Target, stage VI sporulation protein F from Bacillota (possibly a single domain of it): MDIKHKVGDIVSRIKNDKDFSEKFKRDPAAAIETVIGVNLPNDQVNAMIAGVQAKLTSDKAGDLLGSFKKLF

Starting binder, a 117-residue nanobody: QVQLQESGGGLVQAGGSLRLSCAASGSTLFLYAVGWYRQAPGKQRELVAVIEDERTLYADSVKGRFTISRDNAKNTVYLQMDSLRPEDTAVYYCNAVDIIDPEEQYWGQGTQVTVSS

Folding the sequences together gives this model.
Amino acid sequence: MDIKHKVGDIVSRIKNDKDFSEKFKRDPAAAIETVIGVNLPNDQVNAMIAGVQAKLTSDKAGDLLGSFKKLF
Amino acid sequence: QVQLQESGGGLVQAGGSLRLSCAASGSTLFLYAVGWYRQAPGKQRELVAVIEDERTLYADSVKGRFTISRDNAKNTVYLQMDSLRPEDTAVYYCNAVDIIDPEEQYWGQGTQVTVSS
């Protein structure tokens, strides 16, 4: 299984599907397994969650963090 | 649908320490930037600290004394407050900003911190 490819699919789904995004925020492991279609070892699920978070915060980090810096 | 509950406030003497907790339910905090704000009577609410992923920012007035941290397993963000001063007296609020949709924000109801001299 290509974990990097699946992380990209999950990130794309989060950005384009509000219902999936809400499910992912509530229970990221369950949401990932829905996309993957199989149960995965916890280590792989956790790695995918971390990859998704890193990708999303990388895409948004300058906007939010910069906004917070202005509030100090 | 994120509900935030602050706890850990109370009365403490100057020089003392407190740890505030911001526990979330209804959603994980994993994809949120979480901040601690405070508001003293007659003053405007001010941002004290914020954590996004592993990055942290602090107000100059608390640097070196306060530490924000996150425990994803407990779905909780903490504010460790050391070397407390009377001017730290305020209601402390936690705030969560959705990284995916920053217009969605959530606030707790606040916890009182009182530092006596």

The site was a largely helical face of the target. The binder's CDR1 lay against target Phe24, Lys25, Pro28, Ile49 and Gln53. CDR2 and framework Leu47 covered a mostly nonpolar stretch from target Leu64 to Phe72, while CDR3 reached target Ile14, Lys25, Leu64 and Phe68. Residues were numbered sequentially along each chain, without an antibody numbering scheme.

All complexes were modelled, so structures and binding outcomes alike were predictions rather than measurements. Each trial mutated the reference, meaning the best binder up to that point, initially the starting design.

In trial 1, Thr28→Asp + Phe30→Leu + Tyr32→Lys weakened predicted binding. In CDR1, Thr28 had hydrogen-bonded to the backbone of target Lys25 and rested on target Pro28. Phe30 had covered target Ile49 and Gln53, while Tyr32 only grazed target Lys25. The variant could not be placed reliably and was dropped. Adding charges beside a target proline and lysine may have been costly, though the three effects were inseparable.

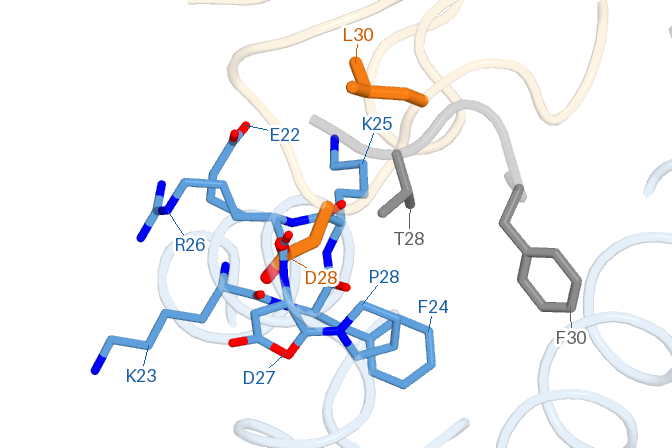
Thr28→Asp and Phe30→Leu laid onto the earlier design's pose near target Phe24, Lys25 and Pro28, with old side chains gray, new ones orange and target residues blue. Throughout, dashed lines are the polar contacts of just the one model drawn; the description keeps to bonds found in a majority of the models.

In trial 2, incorporating Val50→Thr + Arg55→Lys + Asp98→Glu was predicted to reduce affinity. Binder Val50 had contacted target Phe68, Arg55 had met target Ala61, and Asp98 had formed a salt bridge with target Lys25. No dependable pose emerged, although every charge was conserved. A hydroxyl facing an aromatic ring, or a change in the reach of either charged side chain, could have been responsible.

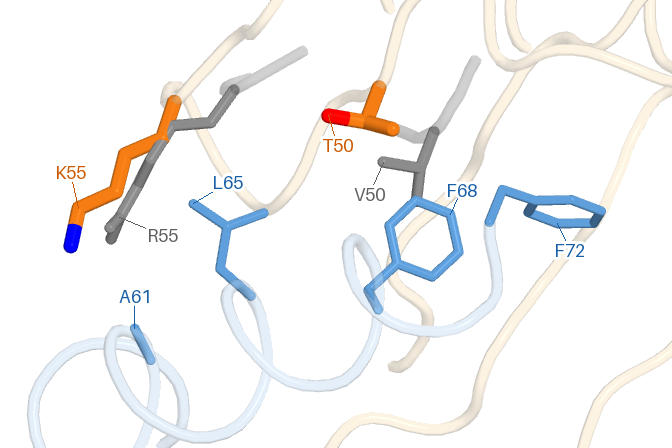
Val50→Thr and Arg55→Lys with target Ala61, Leu65, Phe68 and Phe72.

In trial 3, Phe30→Arg + Val50→Trp + Ile99→Phe likely disfavored complex formation in the model. The original side chains had made nonpolar contacts across all three loops, with target Ile49, Phe68 and Leu64 respectively. The variant's placement was uncertain, leaving only the inference that a new charge or the two bulkier rings fitted poorly.

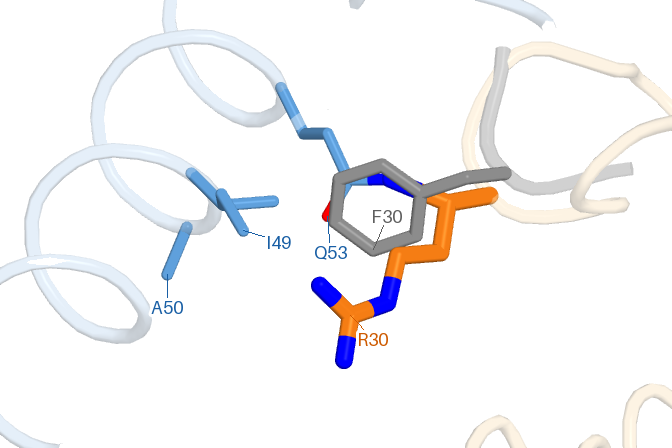
Phe30→Arg with target Ile49, Ala50 and Gln53.

In trial 4, owing to Ile99→Asp, the modelled complex weakened. This CDR3 isoleucine had leaned on target Leu64, and replacing it alone was enough to lose a credible pose. A carboxylate gives up water at a high cost and gains little from a leucine, which suggested that the position needed a nonpolar side chain. The reference stayed unchanged.

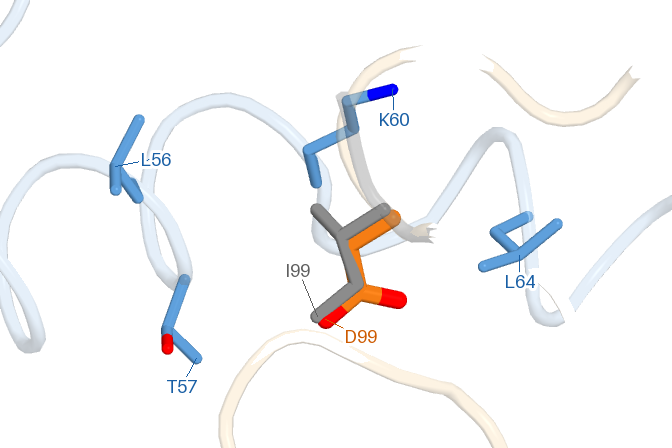
Ile99→Asp with target Leu56, Thr57, Lys60 and Leu64.

In trial 5, Ser27→Asn + Leu31→Trp + Ala33→Ile + Ile99→Ser weakened predicted binding. Binder Ser27 had hydrogen-bonded to the backbone of target Lys25, Leu31 had sat among target Phe24, Gln53 and Leu56, and Ala33 had faced target Phe68. The new arrangement could not be resolved. Another polar replacement of Ile99 was a plausible cause, as was crowding in CDR1.

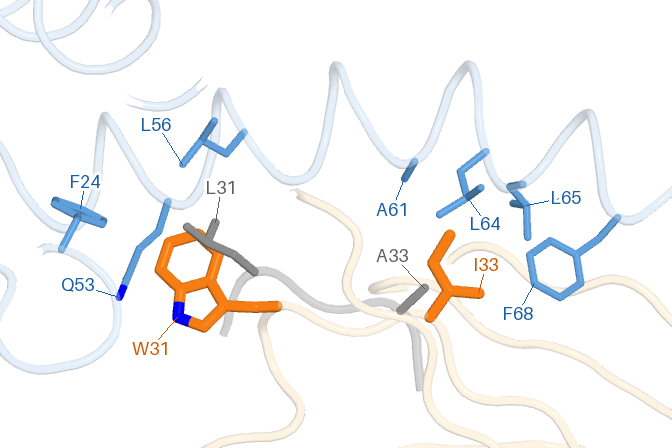
Leu31→Trp and Ala33→Ile with target Phe24, Gln53, Leu56, Leu64 and Phe68.

In trial 6, incorporating Thr28→Ile was predicted to leave affinity about the same. Isoleucine kept the backbone-to-backbone hydrogen bond with target Lys25 and the contact with target Pro28, but could not make threonine's side-chain hydrogen bond. Binder Leu31 also lost touch with target Leu56. The hydroxyl therefore seemed dispensable, but the mutation was not adopted here.

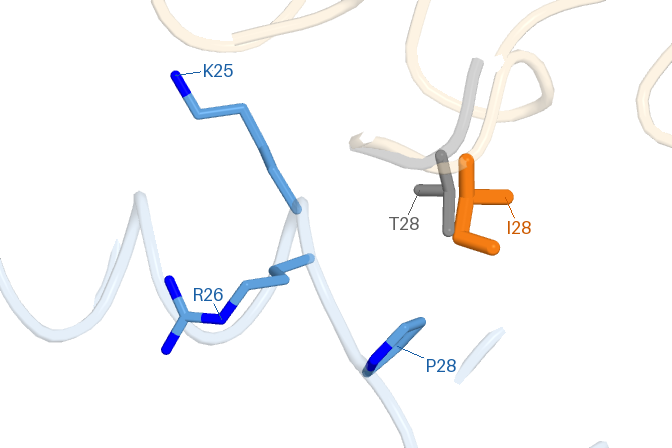
Thr28→Ile with target Lys25, Arg26 and Pro28.

In trial 7, Phe30→Ser + Ala33→Val + Glu52→Gln likely favored complex formation in the model. Ser30 gave up the ring's packing but hydrogen-bonded to target Gln53. Val33 reached target Leu64 as well as Phe68. Where Glu52 had lain against target Leu64, Gln52 contacted target Thr57 and Leu65 and hydrogen-bonded to the latter's backbone.

Binder Val50 also gained target Leu65 and Phe72, while Leu31 lost target Leu56. Fuller nonpolar packing and a neutral amide, which can donate hydrogen bonds where glutamate cannot, were both reasonable explanations. All three mutations entered the reference, with their individual contributions unknown.

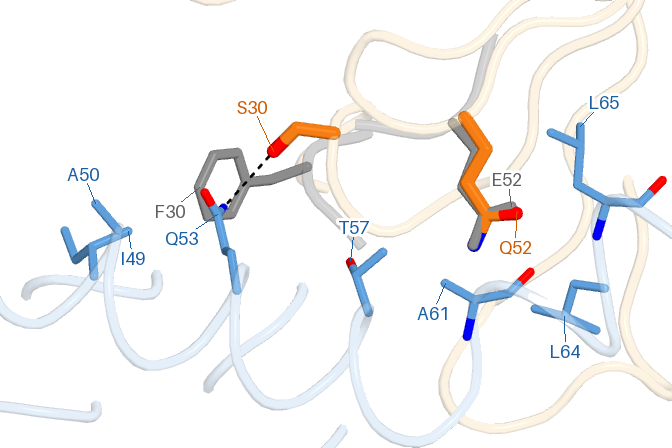
Glu52→Gln and Phe30→Ser with target Ile49, Gln53, Thr57, Leu64 and Leu65.

In trial 8, owing to Asp53→Asn + Tyr58→Leu + Asp98→Gln, the modelled complex weakened sharply. Binder Asn53 lost aspartate's hydrogen bond to target Thr57, and position 58 remained marginal. Gln98 still touched target Lys25 but could not form the salt bridge, which passed to binder Glu104. Binder Thr28 meanwhile lost its hold on target Lys25 and Pro28, hinting that Asp98 had helped position the lysine for CDR1. The set was discarded.

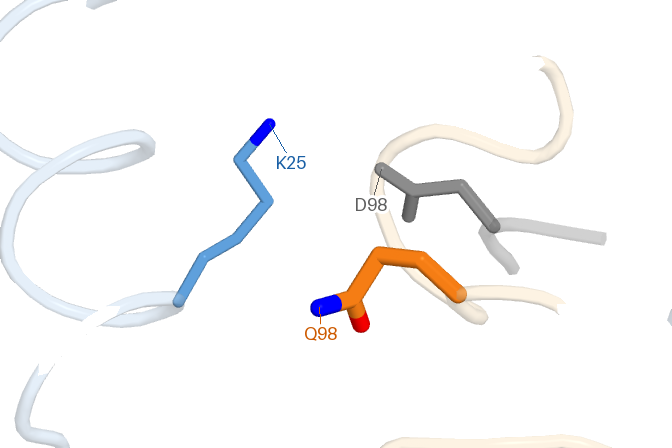
Asp98→Gln with target Lys25.

In trial 9, Val33→Leu + Leu57→Ile + Asp101→Gln greatly weakened predicted binding. Binder Val33 had fitted against target Leu64 and Phe68, and binder Leu57 against target Leu65, Lys69 and Phe72. Asp101 had no stable partner. No trustworthy pose remained even though both contact residues stayed hydrophobic, so size and branching may have mattered on this surface.

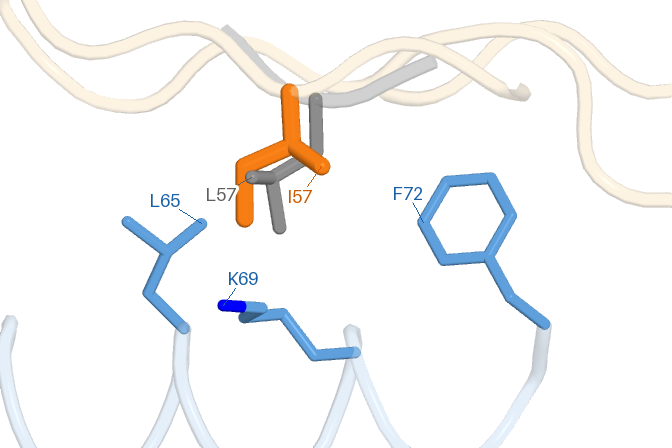
Leu57→Ile with target Leu65, Lys69 and Phe72.

In trial 10, incorporating Gly26→Arg + Ser30→Gly + Arg55→Tyr was predicted to reduce affinity. Binder position 26 only brushed target Arg26 before and after, and Gly30 lost the hydrogen bond to target Gln53. Binder Arg55 had bonded to the backbone of target Ala61 and lain along target Leu65, whereas tyrosine found no lasting contact. Binder Ser27 also lost its hydrogen bond. New packing by binder Leu31, Tyr32 and Ile99 apparently did not compensate, and the reference stood.

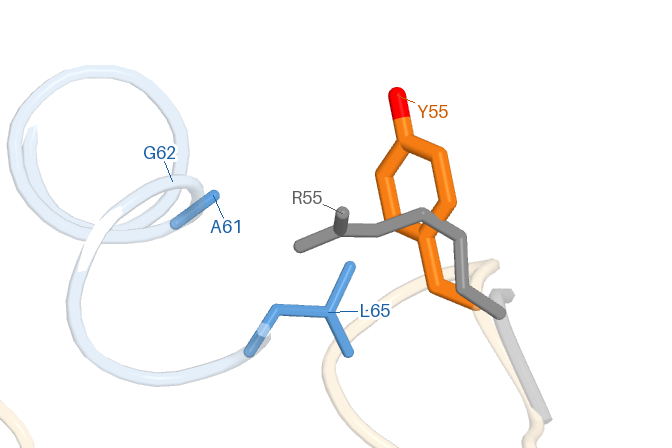
Arg55→Tyr with target Ala61, Gly62 and Leu65.

In trial 11, Pro102→Thr likely favored complex formation in the model. Both residues contacted target Leu64 from CDR3. Binder Val97 now reached that leucine too, while binder Gln52 and Asp53 stopped packing against target Thr57. Removing proline's constraint may have let the loop settle differently, but the contacts did not clearly explain the gain. This variant became the reference.

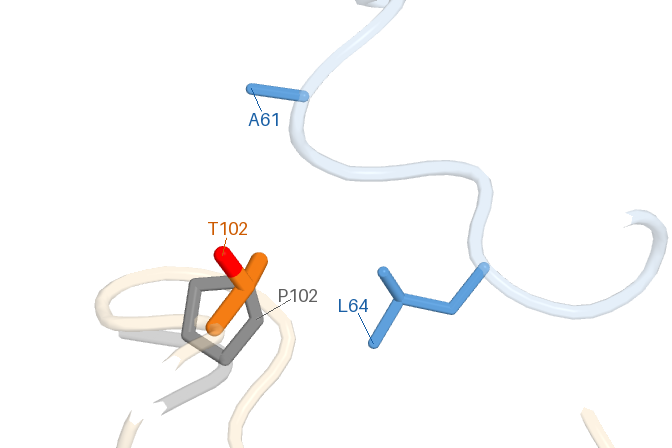
Pro102→Thr with target Ala61 and Leu64.

In trial 12, owing to Thr28→Ile + Asp53→Gly + Thr56→Asp + Thr102→Pro, the modelled complex strengthened. Binder Ile28 kept the backbone bond to target Lys25 and now packed against target Lys25, Pro28 and Ile49. Gly53 gave up the hydrogen bond to target Thr57, Asp56 only skimmed target Leu65, and the restored Pro102 still met target Leu64.

Binder Ser30 lost its hydrogen bond, Val97 left target Leu64, and Asp98 came near the like-charged target Glu22. The wider packing of Ile28 was the most visible gain, but that mutation had been neutral in trial 6. Its value may have depended on other changes, such as the smaller residue 30 or flexible Gly53. All four were carried forward.

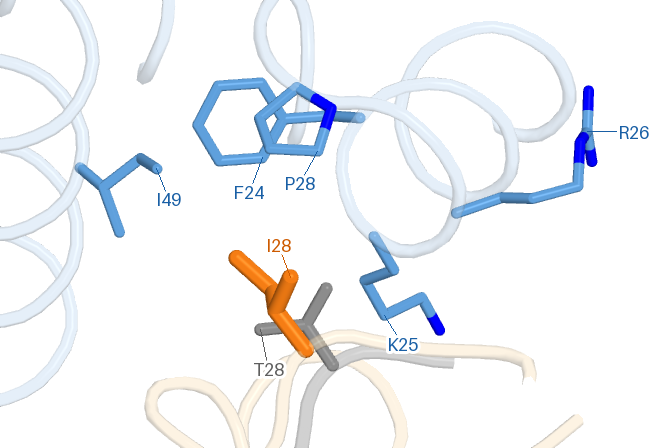
Thr28→Ile with target Phe24, Lys25, Pro28 and Ile49.

In trial 13, Leu31→Tyr + Tyr32→His + Tyr58→Asp + Pro102→Val greatly weakened predicted binding. Binder Leu31 had nestled among target Phe24, Lys25 and Gln53, and Pro102 had touched target Leu64, while both tyrosines were peripheral. The variant had no convincing placement. As in trial 5, an aromatic residue at 31 may have been too large, although it was again one of four changes.

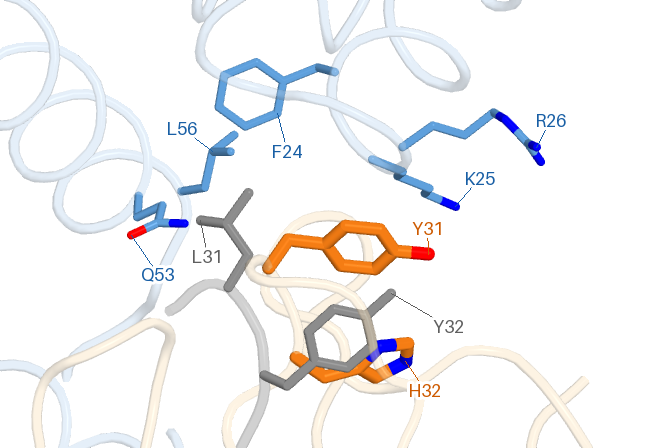
Leu31→Tyr and Tyr32→His with target Phe24, Lys25, Arg26 and Gln53.

In trial 14, incorporating Val33→Ile + Arg55→Lys + Asp98→Ala was predicted to reduce affinity substantially. Ile33 retained valine's partners. Lys55 stayed on target Leu65 but lost the salt bridge that arginine had by then formed with target Asp63. Ala98 left the interface, and binder Glu104 again paired with target Lys25. Binder Ile28 stopped packing on that lysine, and Gln52 lost a bond to the backbone of target Gly62. Losing the two original salt bridges probably outweighed any relief of repulsion from target Glu22, and nothing was kept.

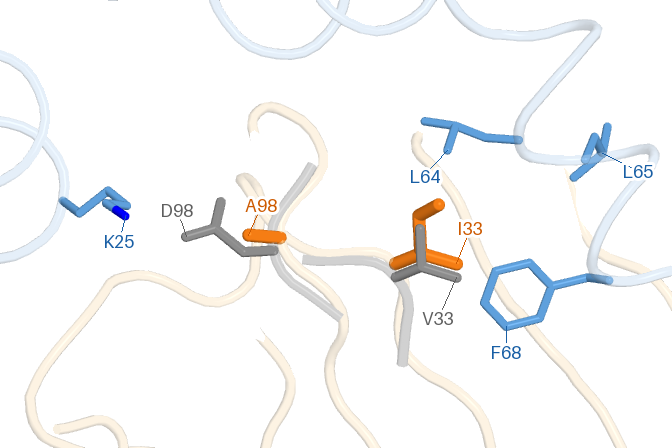
Val33→Ile and Asp98→Ala with target Lys25, Leu64, Leu65 and Phe68.

In trial 15, Gly26→Lys + Ile28→Val + Val33→Thr + Ala59→Val likely disfavored complex formation strongly in the model. The set put a positive charge near target Arg26, shortened the side chain spanning target Pro28 and Ile49, brought a hydroxyl toward target Leu64 and Phe68, and added bulk against target Phe72. Without a reliable pose, none could be singled out.

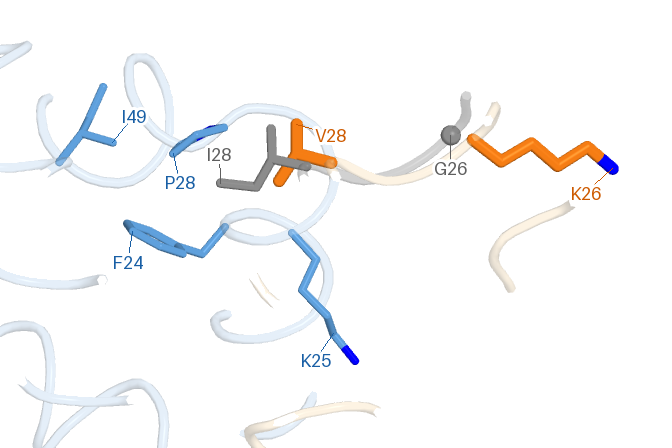
Ile28→Val and Gly26→Lys with target Phe24, Lys25, Pro28 and Ile49.

In trial 16, owing to Ile28→Val + Ser30→Asn + Leu31→Phe + Ile100→Met, the modelled complex weakened markedly. Val28 kept its backbone bond but lost all its packing, and Met100 no longer reached target Ile14. Asn30 gained a hydrogen bond to target Gln53, and Phe31 added target Pro28. Over in CDR2, Gln52 lost its bonds to the backbone of target Gly62, Leu64 and Leu65, suggesting that local gains came with a shift of the whole interface. The variant was set aside.

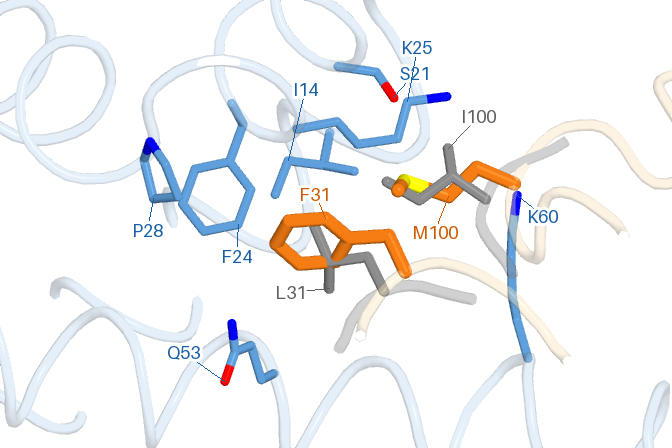
Leu31→Phe and Ile100→Met with target Ile14, Phe24, Lys25, Pro28 and Gln53.

The best design overall came from trial 12 and differed from the start by Thr28→Ile + Phe30→Ser + Ala33→Val + Glu52→Gln + Asp53→Gly + Thr56→Asp. Its predicted binding was far better than the start's, with moderate confidence in the modelled interface.

Final binder: QVQLQESGGGLVQAGGSLRLSCAASGSILSLYVVGWYRQAPGKQRELVAVIQGERDLYADSVKGRFTISRDNAKNTVYLQMDSLRPEDTAVYYCNAVDIIDPEEQYWGQGTQVTVSS

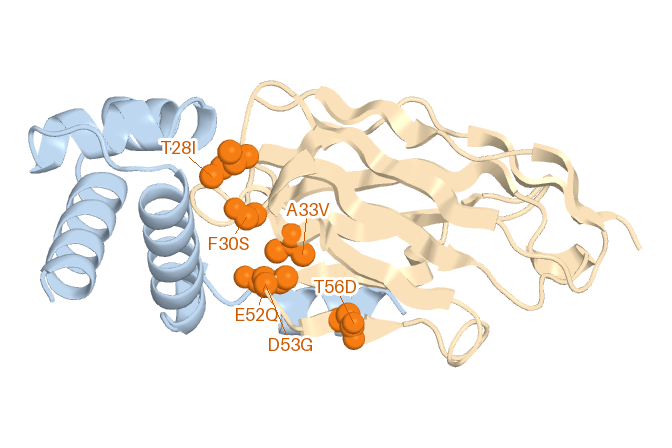
The whole final complex, with the target pale blue, the binder pale orange and side chains that differ from the start as orange spheres.

The predictions favored a close-fitting aliphatic surface over target Leu64, Leu65, Phe68, Leu71 and Phe72, supplied by binder Val33, Leu47, Val50, Leu57, Ala59 and Val97. Binder Ile28, Leu31, Ile99 and Ile100 extended that coverage to target Ile14, Phe24, Pro28, Ile49 and Leu56. Among polar contacts, they favored holding target Lys25 by its backbone through binder Ser27 and Ile28, and by its charge through Asp98. In CDR2, they favored a neutral amide at 52 for the target backbone and an arginine at 55 for target Asp63.

The clearest change to avoid was a negative charge at binder position 99, which was tested alone. Aromatics at 31, larger or polar replacements for Val33, shortening Ile28, and any replacement of Val50, Arg55 or Asp98 appeared only in designs predicted to bind worse. Those always came with other mutations, so they remained cautions rather than rules.